Designing a nanobody against a DapH/DapD/GlmU-related protein

Our target is a DapH/DapD/GlmU-related protein from Micrococcaceae, possibly a single domain of it: MYEKPIVIGSRAWLGTRVIVLPGAVLGNDVIVGSGSVVTKSLPPEGIYAGSPARLIRQRISLDSPVAER

Our starting binder is a nanobody: QVQLQESGGGLVQAGGSLKLSCTASGLPSNFLAMGWFRQIARKKREFVASIWWSVGYTNYLDSVKGRFIISRDDAKNTLYLQMNSLKPEDTAVYYCAASLSAGRLQRASEVDYWGQGTQVTVSS

Predicted starting complex, target first:
């Protein structure tokens, strides 16, 4: 049985009872709310929740002229 | 030994198109992302586009969004950058990059492996 590995990035915060399906890549600095089901990869620096997990809020915007300082 | 080899650069008139290729060999099986940076003359390398290899998540520099399309062919271990509607300000040496981290691959400090670069010149 071969499946894509799950990759959890640096400084990820996962709440309780989060389910992550095979092949998902959770980017650096994500927050995943308790009880979420991660069915797809999660881009970095976001807050995600739900079943399926969806972006609730972007933590840092790279499009902003006021980069985190 | 890791090698990233770019090709497809050249001279093109403004409004034209080019497609860059980067063939990878020797990359660790756990690499996560590849992308393109560019360097204008004596400036720092600037992020252009990135893609998480297996997942397909992409990021673009705002000034190229809608004009450049990053893609990959896993069977050929090749990364592409389709550059459309080229402008003189796109003139630069374009570098292929690869990363082992799960970041967006938008800073040069996130790059683990660099290619040698290919020149793109856009004339007016």
């Amino acid at each position: 049985m071969y499946e894509k590995p799950i990759v959890i990035g640096s400084r990820a915060w996962l709440g309780t009872r989060v389910i992550v399906l095979p092949g998902a890549v959770l980017g650096n600095d994500v927050i995943v709310g308790s009880g979420s089901v991660v069915t797809k990869s999660l881009p970095p620096e976001g807050i995600y929740a739900g079943s399926p997990a969806r972006l609730i809020r972007q933590r840092i915007s790279l499009d902003s002229p006021v980069a985190e300082r | 030994q890791v090698q990233l080899q770019e090709s497809g650069g050249g001279l093109v008139q403004a409004g034209g198109s080019l497609k860059l290729s980067c063939t990878a060999s020797g990359l660790p099986s756990n690499f996560l992302a590849m992308g393109w940076f560019r360097q204008i003359a004596r400036k720092k390398r600037e992020f252009v586009a990135s893609i998480w290899w297996s997942v397909g998540y992409t990021n673009y520099l705002d000034s190229v969004k809608g004009r450049f399309i990053i893609s990959r062919d896993d069977a050929k271990n090749t990364l592409y950058l389709q550059m459309n509607s080229l402008k003189p300000e796109d003139t630069a040496v374009y570098y292929c990059a690869a990363s082992l981290s799960a970041g967006r691959l938008q800073r040069a400090s996130e790059v683990d492996y660099w290619g040698q670069g290919t020149q793109v010149t856009v004339s007016s």

The site is mostly loops, including the target's Val25 to Asn28 and Ser41 to Glu45. At the outset, the binder's Leu32 in CDR1 touches target Val7. In CDR2, Trp52 lies against target Val25, Gly27 and Pro44, Val55 against Ser41, and Tyr57 against Pro43 and Pro44. In CDR3, Ala102 rests on target Gly27 and makes a backbone hydrogen bond with Asn28, while Arg104 covers Pro44 and forms a salt bridge with Glu45.

Every structure and outcome here is computed, and none is measured. Numbering is sequential along each chain, with no antibody scheme. Mutations are always in the binder, and each step builds on the best design so far, the parent sequence.

We begin with Ser54 to Asp and Ala102 to Leu. It seems from the prediction that this variant binds more strongly than the parent sequence. Leucine keeps the backbone bond and the Gly27 contact, and also reaches target Val7 and Gly9. Position 54 has no steady contact either way. This step cannot tell us which mutation helps, and both go forward.

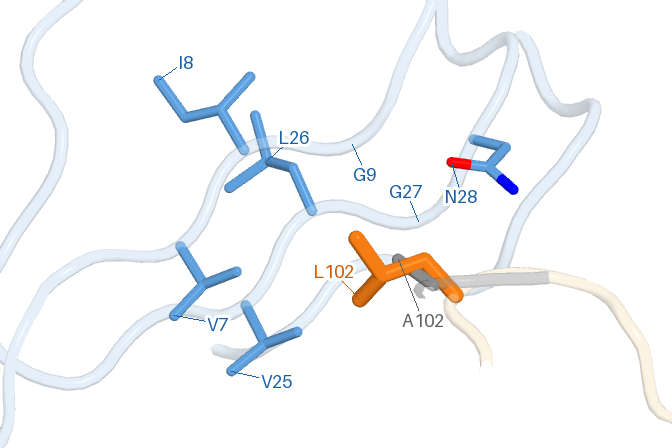
Ala102 to Leu near target Val7, Gly9, Gly27 and Asn28, with the old side chain gray, the new one orange and the target blue. In every panel, a dashed line is a polar contact in that particular model; the discussion ignores those that don't recur across predictions.

Next come Trp52 to Glu, Arg104 to Asp and Gln106 to Val. The variant loses much of its predicted affinity and has no reliable placement. Gln106 had no steady contact, but the tryptophan covered a broad nonpolar patch, and an acid at 104 would probably repel target Glu45.

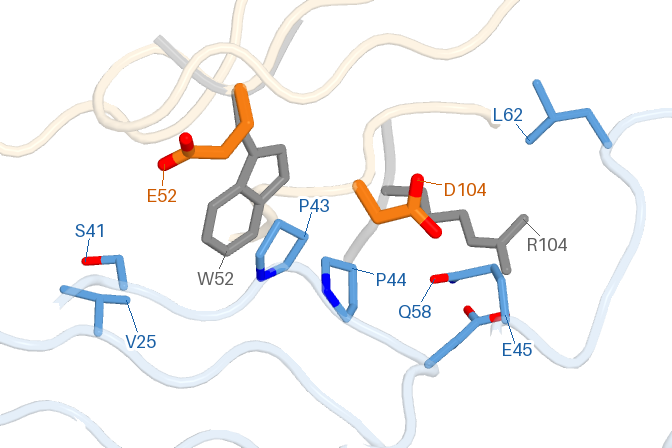
Arg104 to Asp and Trp52 to Glu, overlaid on the earlier pose, near target Val25, Pro44 and Glu45.

The binder is now altered by Trp52 to Leu, Val55 to Thr and Arg104 to Thr. Its modelled grip is greatly loosened, and its position becomes uncertain. Leucine offers less surface than tryptophan, Thr55 brings a hydroxyl toward target Pro43, and Thr104 cannot form a salt bridge. Any of these could contribute.

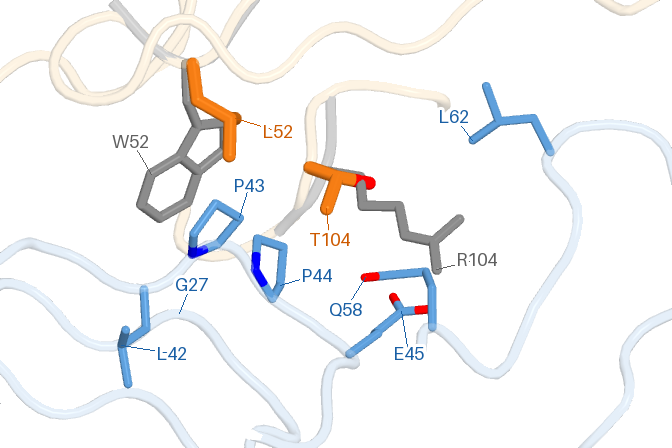
Trp52 to Leu and Arg104 to Thr, overlaid on the earlier pose, near target Pro43, Pro44 and Glu45.

If we make Leu32 to Tyr, Gly103 to Lys and Arg104 to Trp, the binder is expected to bind far worse. No convincing complex emerges. All three side chains grow, so crowding is plausible where Leu32 met target Val25 and Gly103 grazed Asn28 and Pro44.

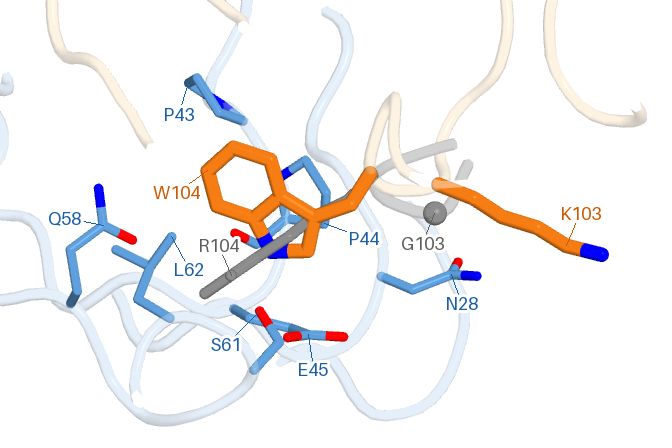
Arg104 to Trp and Gly103 to Lys near target Asn28, Pro44 and Glu45.

Checked in silico, Asp54 to Gly, Asn59 to Glu and Arg104 to Thr look like a major downgrade. The binder again finds no clear placement. Of the three residues replaced, only the arginine steadily touched the target, which makes it the leading suspect.

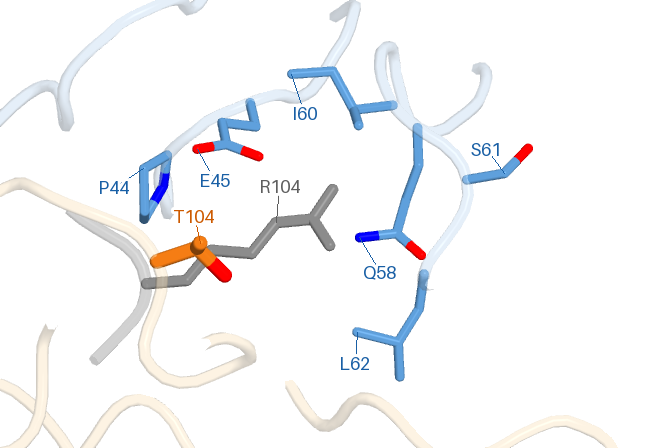
Arg104 to Thr near target Pro44 and Glu45.

Now take Trp52 to Arg, Asp54 to Ser and Tyr57 to Arg. This variant seems, in the model, to bind far less strongly, with no dependable pose. Both aromatic rings lay against target Pro43, and the tyrosine also made a hydrogen bond to target Gln58. Flexible, charged side chains are probably poor substitutes for rings against proline.

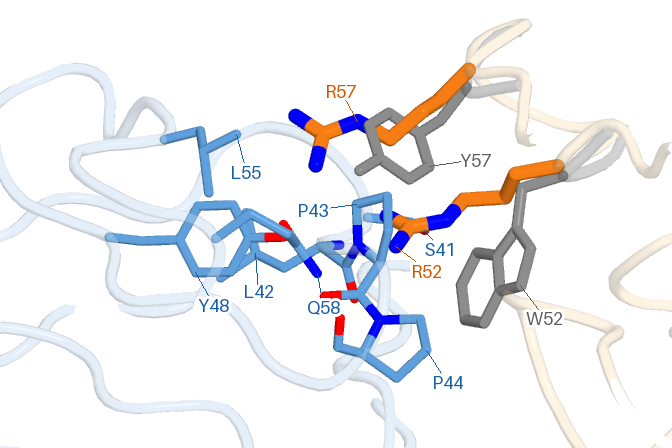
Trp52 to Arg and Tyr57 to Arg, overlaid on the earlier pose, near target Pro43, Pro44 and Gln58.

With Leu32 to Val alone, the binder gains predicted affinity. Leucine touched target Val25, whereas valine has no steady partner, and the binder's Leu102 also lets go of target Val7. The contacts do not explain the gain, though the shorter side chain may let the loops settle better. Val32 joins the parent sequence.

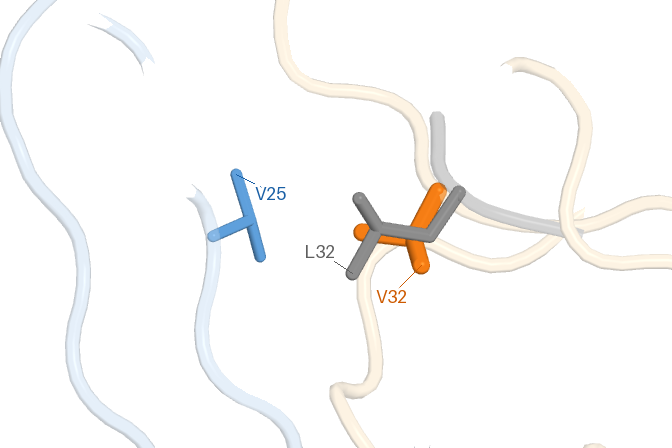
Leu32 to Val beside target Val25.

We alter the binder by Asp54 to Asn, Leu102 to Phe and Arg104 to Ser. Its computed grip is much looser. Phenylalanine keeps the backbone bond and trades target Gly9 for Val7 and Val25. However, serine only brushes Pro44 and Glu45, with no salt bridge, and the binder's Asn54 and Val55 come away from target Ser41. Whatever the new ring offers, it does not appear to compensate.

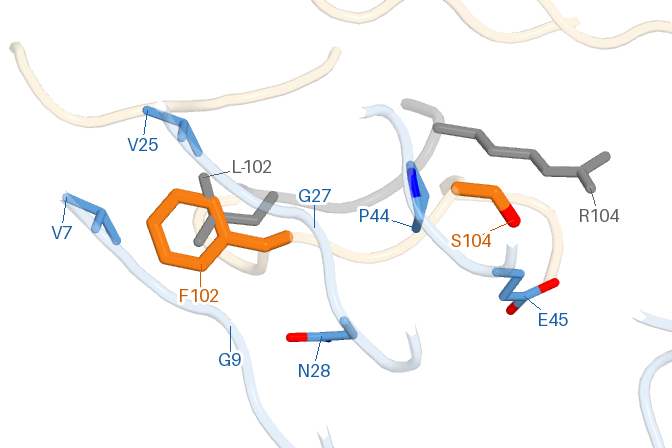
Leu102 to Phe and Arg104 to Ser near target Val7, Val25, Pro44 and Glu45.

If Leu102 to Ala and Arg104 to Gly are made, we predict much worse binding. The model cannot place this variant with confidence. Both CDR3 side chains shrink, and glycine leaves nothing to cover target Pro44 or pair with Glu45.

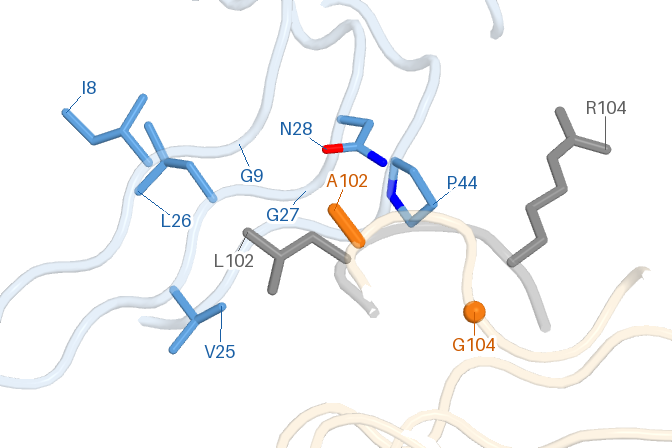
Leu102 to Ala and Arg104 to Gly, overlaid on the earlier pose, near target Gly27, Asn28 and Pro44.

Checked by itself in silico, Leu102 to Ala looks like a wash. Alanine gives up target Gly9 but keeps Gly27 and the backbone bond to Asn28. Elsewhere, the binder's Val32 gains target Val25 and Trp52 gains Ser41 and Leu42, while Val55 and Arg104 lose some packing. The parent sequence stays, but we can infer that the previous loss came mainly from removing the arginine.

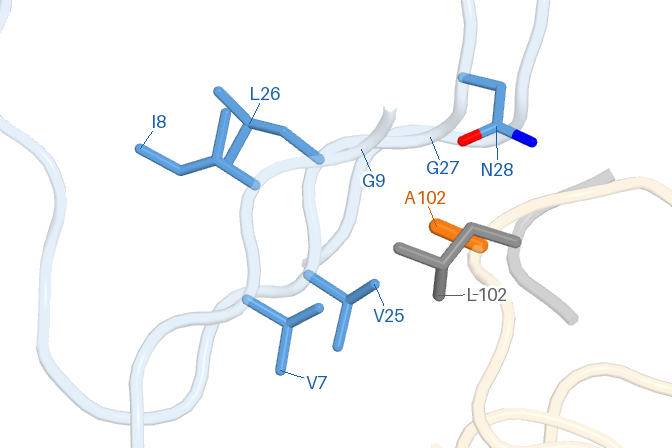
Leu102 to Ala near target Gly9, Gly27 and Asn28.

Consider Ser101 to His, Gly103 to Arg and Arg104 to Tyr. The variant appears in the prediction to bind far less strongly, and its pose is unresolved. Two small residues that skimmed target Asn28 become bulky, and an arginine one position earlier apparently does not rescue the loss of Arg104.

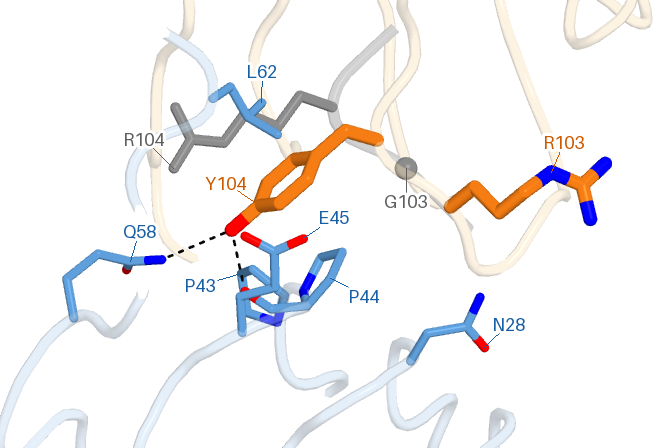
Arg104 to Tyr and Gly103 to Arg near target Asn28, Pro44 and Glu45.

The variant with Val55 to His and Leu102 to Tyr loses a great deal of predicted affinity. It has no trustworthy pose, although Arg104 is intact. Histidine may fit poorly against target Ser41 and Pro43, or tyrosine may crowd the backbone bond to Asn28. We cannot separate the two.

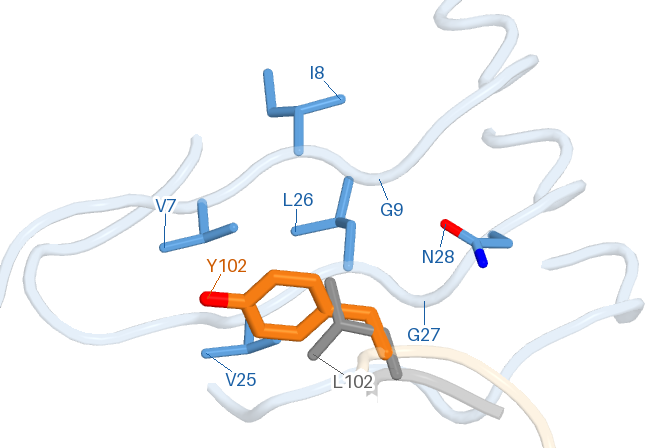
Leu102 to Tyr near target Gly9, Gly27 and Asn28.

Here the binder is altered by Ser29 to Gln, Val55 to Ile and Leu102 to Ala. Its modelled grip tightens. Glutamine lightly touches target Lys4 and Pro5, and isoleucine meets Ser41 and Pro43 with one more carbon than valine. The binder's Val32 and Trp52 gain the same contacts they did with Ala102 alone. Since that mutation was neutral, the benefit probably involves position 29, position 55 or both. All three mutations go forward.

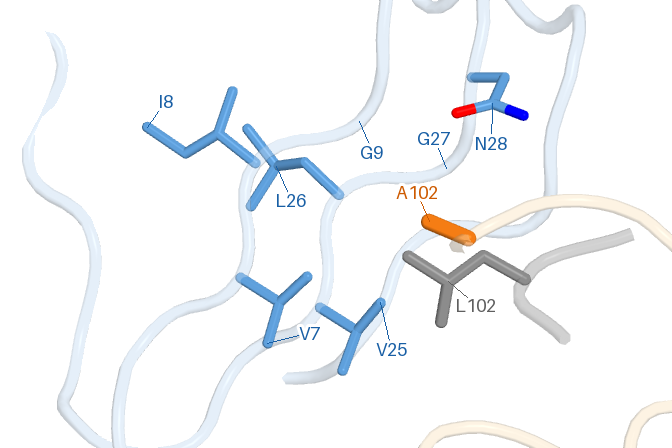
Leu102 to Ala near target Val25, Gly27 and Asn28.

If we introduce Val32 to Thr and Tyr57 to Leu, the binder is expected to bind far worse. Threonine touches target Val7 as well as Val25, but brings a polar group to those nonpolar side chains. Leucine holds target Pro43 and loses Pro44. The binder's Arg104 also exchanges its salt bridge for a hydrogen bond to the Pro44 backbone.

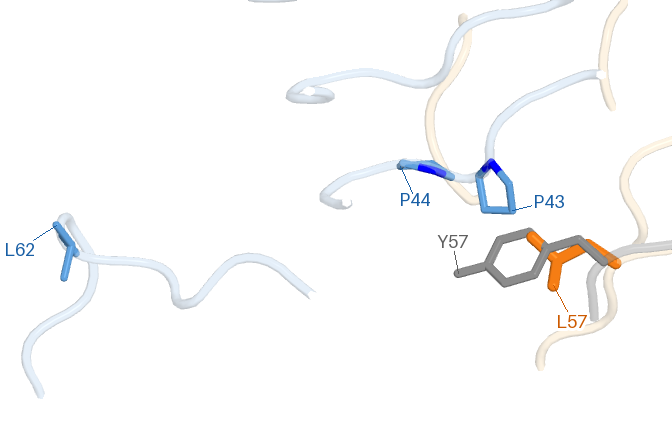
Tyr57 to Leu beside target Pro43 and Pro44.

Phe31 to Leu with Tyr57 to Leu, checked in silico, looks like a downgrade. Position 31 loses a faint contact with target Lys4, while the binder's Gln29 settles against target Pro5. Leu57 again misses Pro44, and Arg104 again bonds to that proline's backbone. The repetition suggests that a ring at 57 spans the two prolines better, though neither step isolates it.

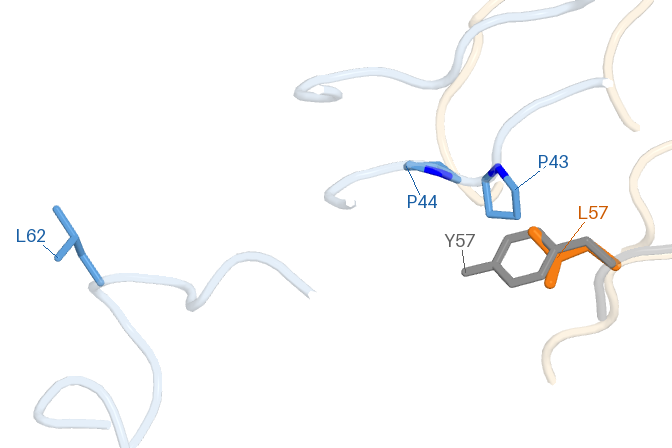
Tyr57 to Leu with target Pro43, Pro44 and Leu62.

We turn to Val32 to Leu, Asp54 to Ser and Ile55 to Val. By the calculation, this variant seems to bind much less strongly. The whole pose shifts. Leu32 still meets target Val25, but position 54 loses the hydrogen bond that aspartate now makes to target Ser41. Val55 only grazes Ser41 and Pro43, and Trp52 slips off Ser41 and Leu42. These three positions may together set how CDR2 is seated.

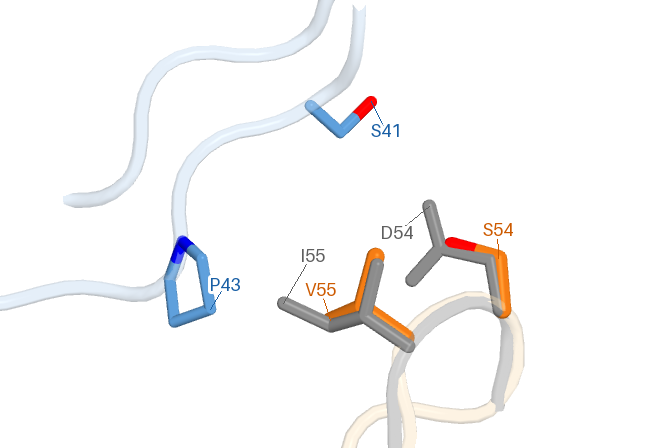
Ile55 to Val and Asp54 to Ser near target Ser41 and Pro43, with the old binder overlaid on the new pose.

With only Asp54 to Ser, the binder loses predicted affinity. Both residues make a hydrogen bond to target Ser41 here, so the contacts alone do not account for the difference. A charged carboxylate may be the better partner for that serine, or it may help shape the binder's loop.

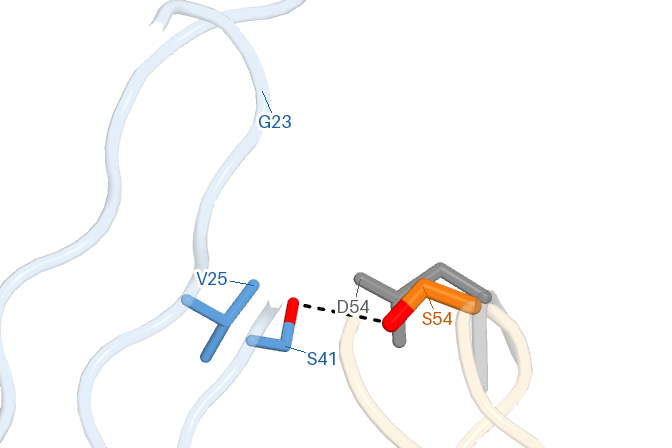
Asp54 to Ser near target Gly23, Val25 and Ser41.

The binder is next altered by Gln29 to Tyr, Tyr57 to Phe and Arg104 to Val. Its computed grip loosens sharply. Tyr29 reaches target Tyr2, and Phe57 still covers both prolines. Valine keeps target Pro44 but has no contact with Glu45, which is the most visible loss, though not an isolated one.

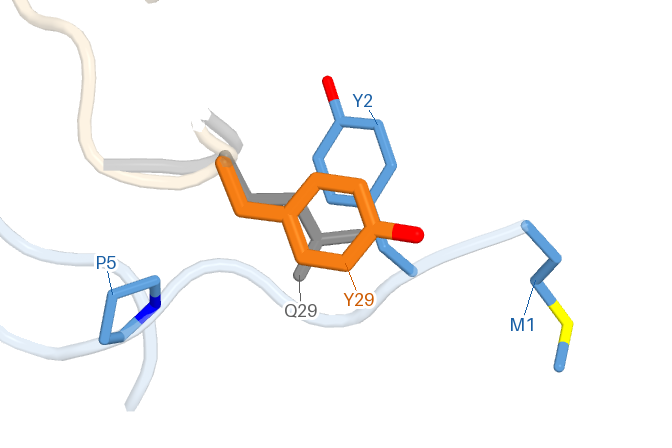
Gln29 to Tyr near target Met1, Tyr2 and Pro5.

If Arg104 to Phe is made alone, the binder is predicted to bind worse. The ring still lies against target Pro44 and Glu45, but the salt bridge is gone, and the binder's Tyr57 loses Pro44. Bulk seems to preserve the packing at 104 without replacing what the charge provides.

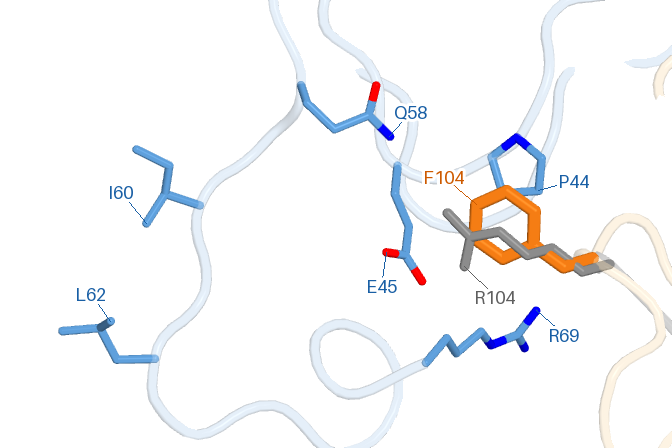
Arg104 to Phe near target Pro44 and Glu45.

The best design overall is therefore the one from step 13: QVQLQESGGGLVQAGGSLKLSCTASGLPQNFVAMGWFRQIARKKREFVASIWWDIGYTNYLDSVKGRFIISRDDAKNTLYLQMNSLKPEDTAVYYCAASLSAGRLQRASEVDYWGQGTQVTVSS

It differs from the start by Ser29 to Gln, Leu32 to Val, Ser54 to Asp and Val55 to Ile, with position 102 back at alanine. It is predicted to bind far better than the starting nanobody, and its interface is modelled with confidence.

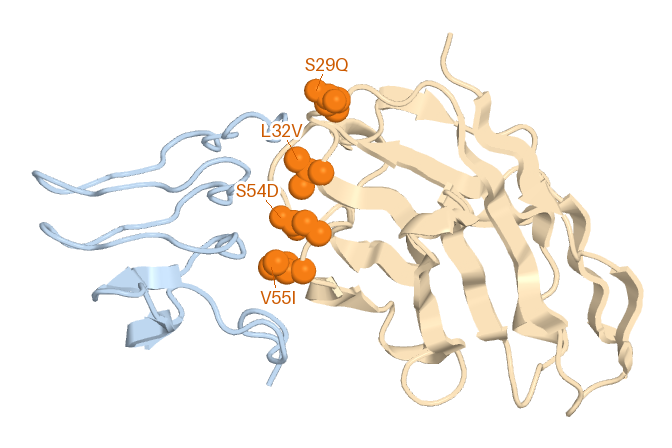
The whole final complex, with the target pale blue, the binder pale orange and the side chains that differ from the start as orange spheres.

So what does this target want from a binder? The predictions favor arginine at 104, lying over target Pro44 and pairing with Glu45; every variant without it fared worse. They favor tryptophan at 52, stretching from target Val25 and Gly27 to Ser41 through Pro44, and tyrosine at 57 across the two prolines, although those positions were only changed alongside others. Near target Ser41, they favor aspartate at 54 and a branched nonpolar residue such as isoleucine at 55. At 32, valine is preferred to leucine. At 102, alanine and leucine serve about equally, both keeping the backbone bond to target Asn28.

The predictions argue against removing the positive charge at 104. More tentatively, since the evidence comes from combined mutations, they argue against charged or smaller replacements for the rings at 52 and 57, polar residues at 32 and 55, and bulky ones at 101 through 103.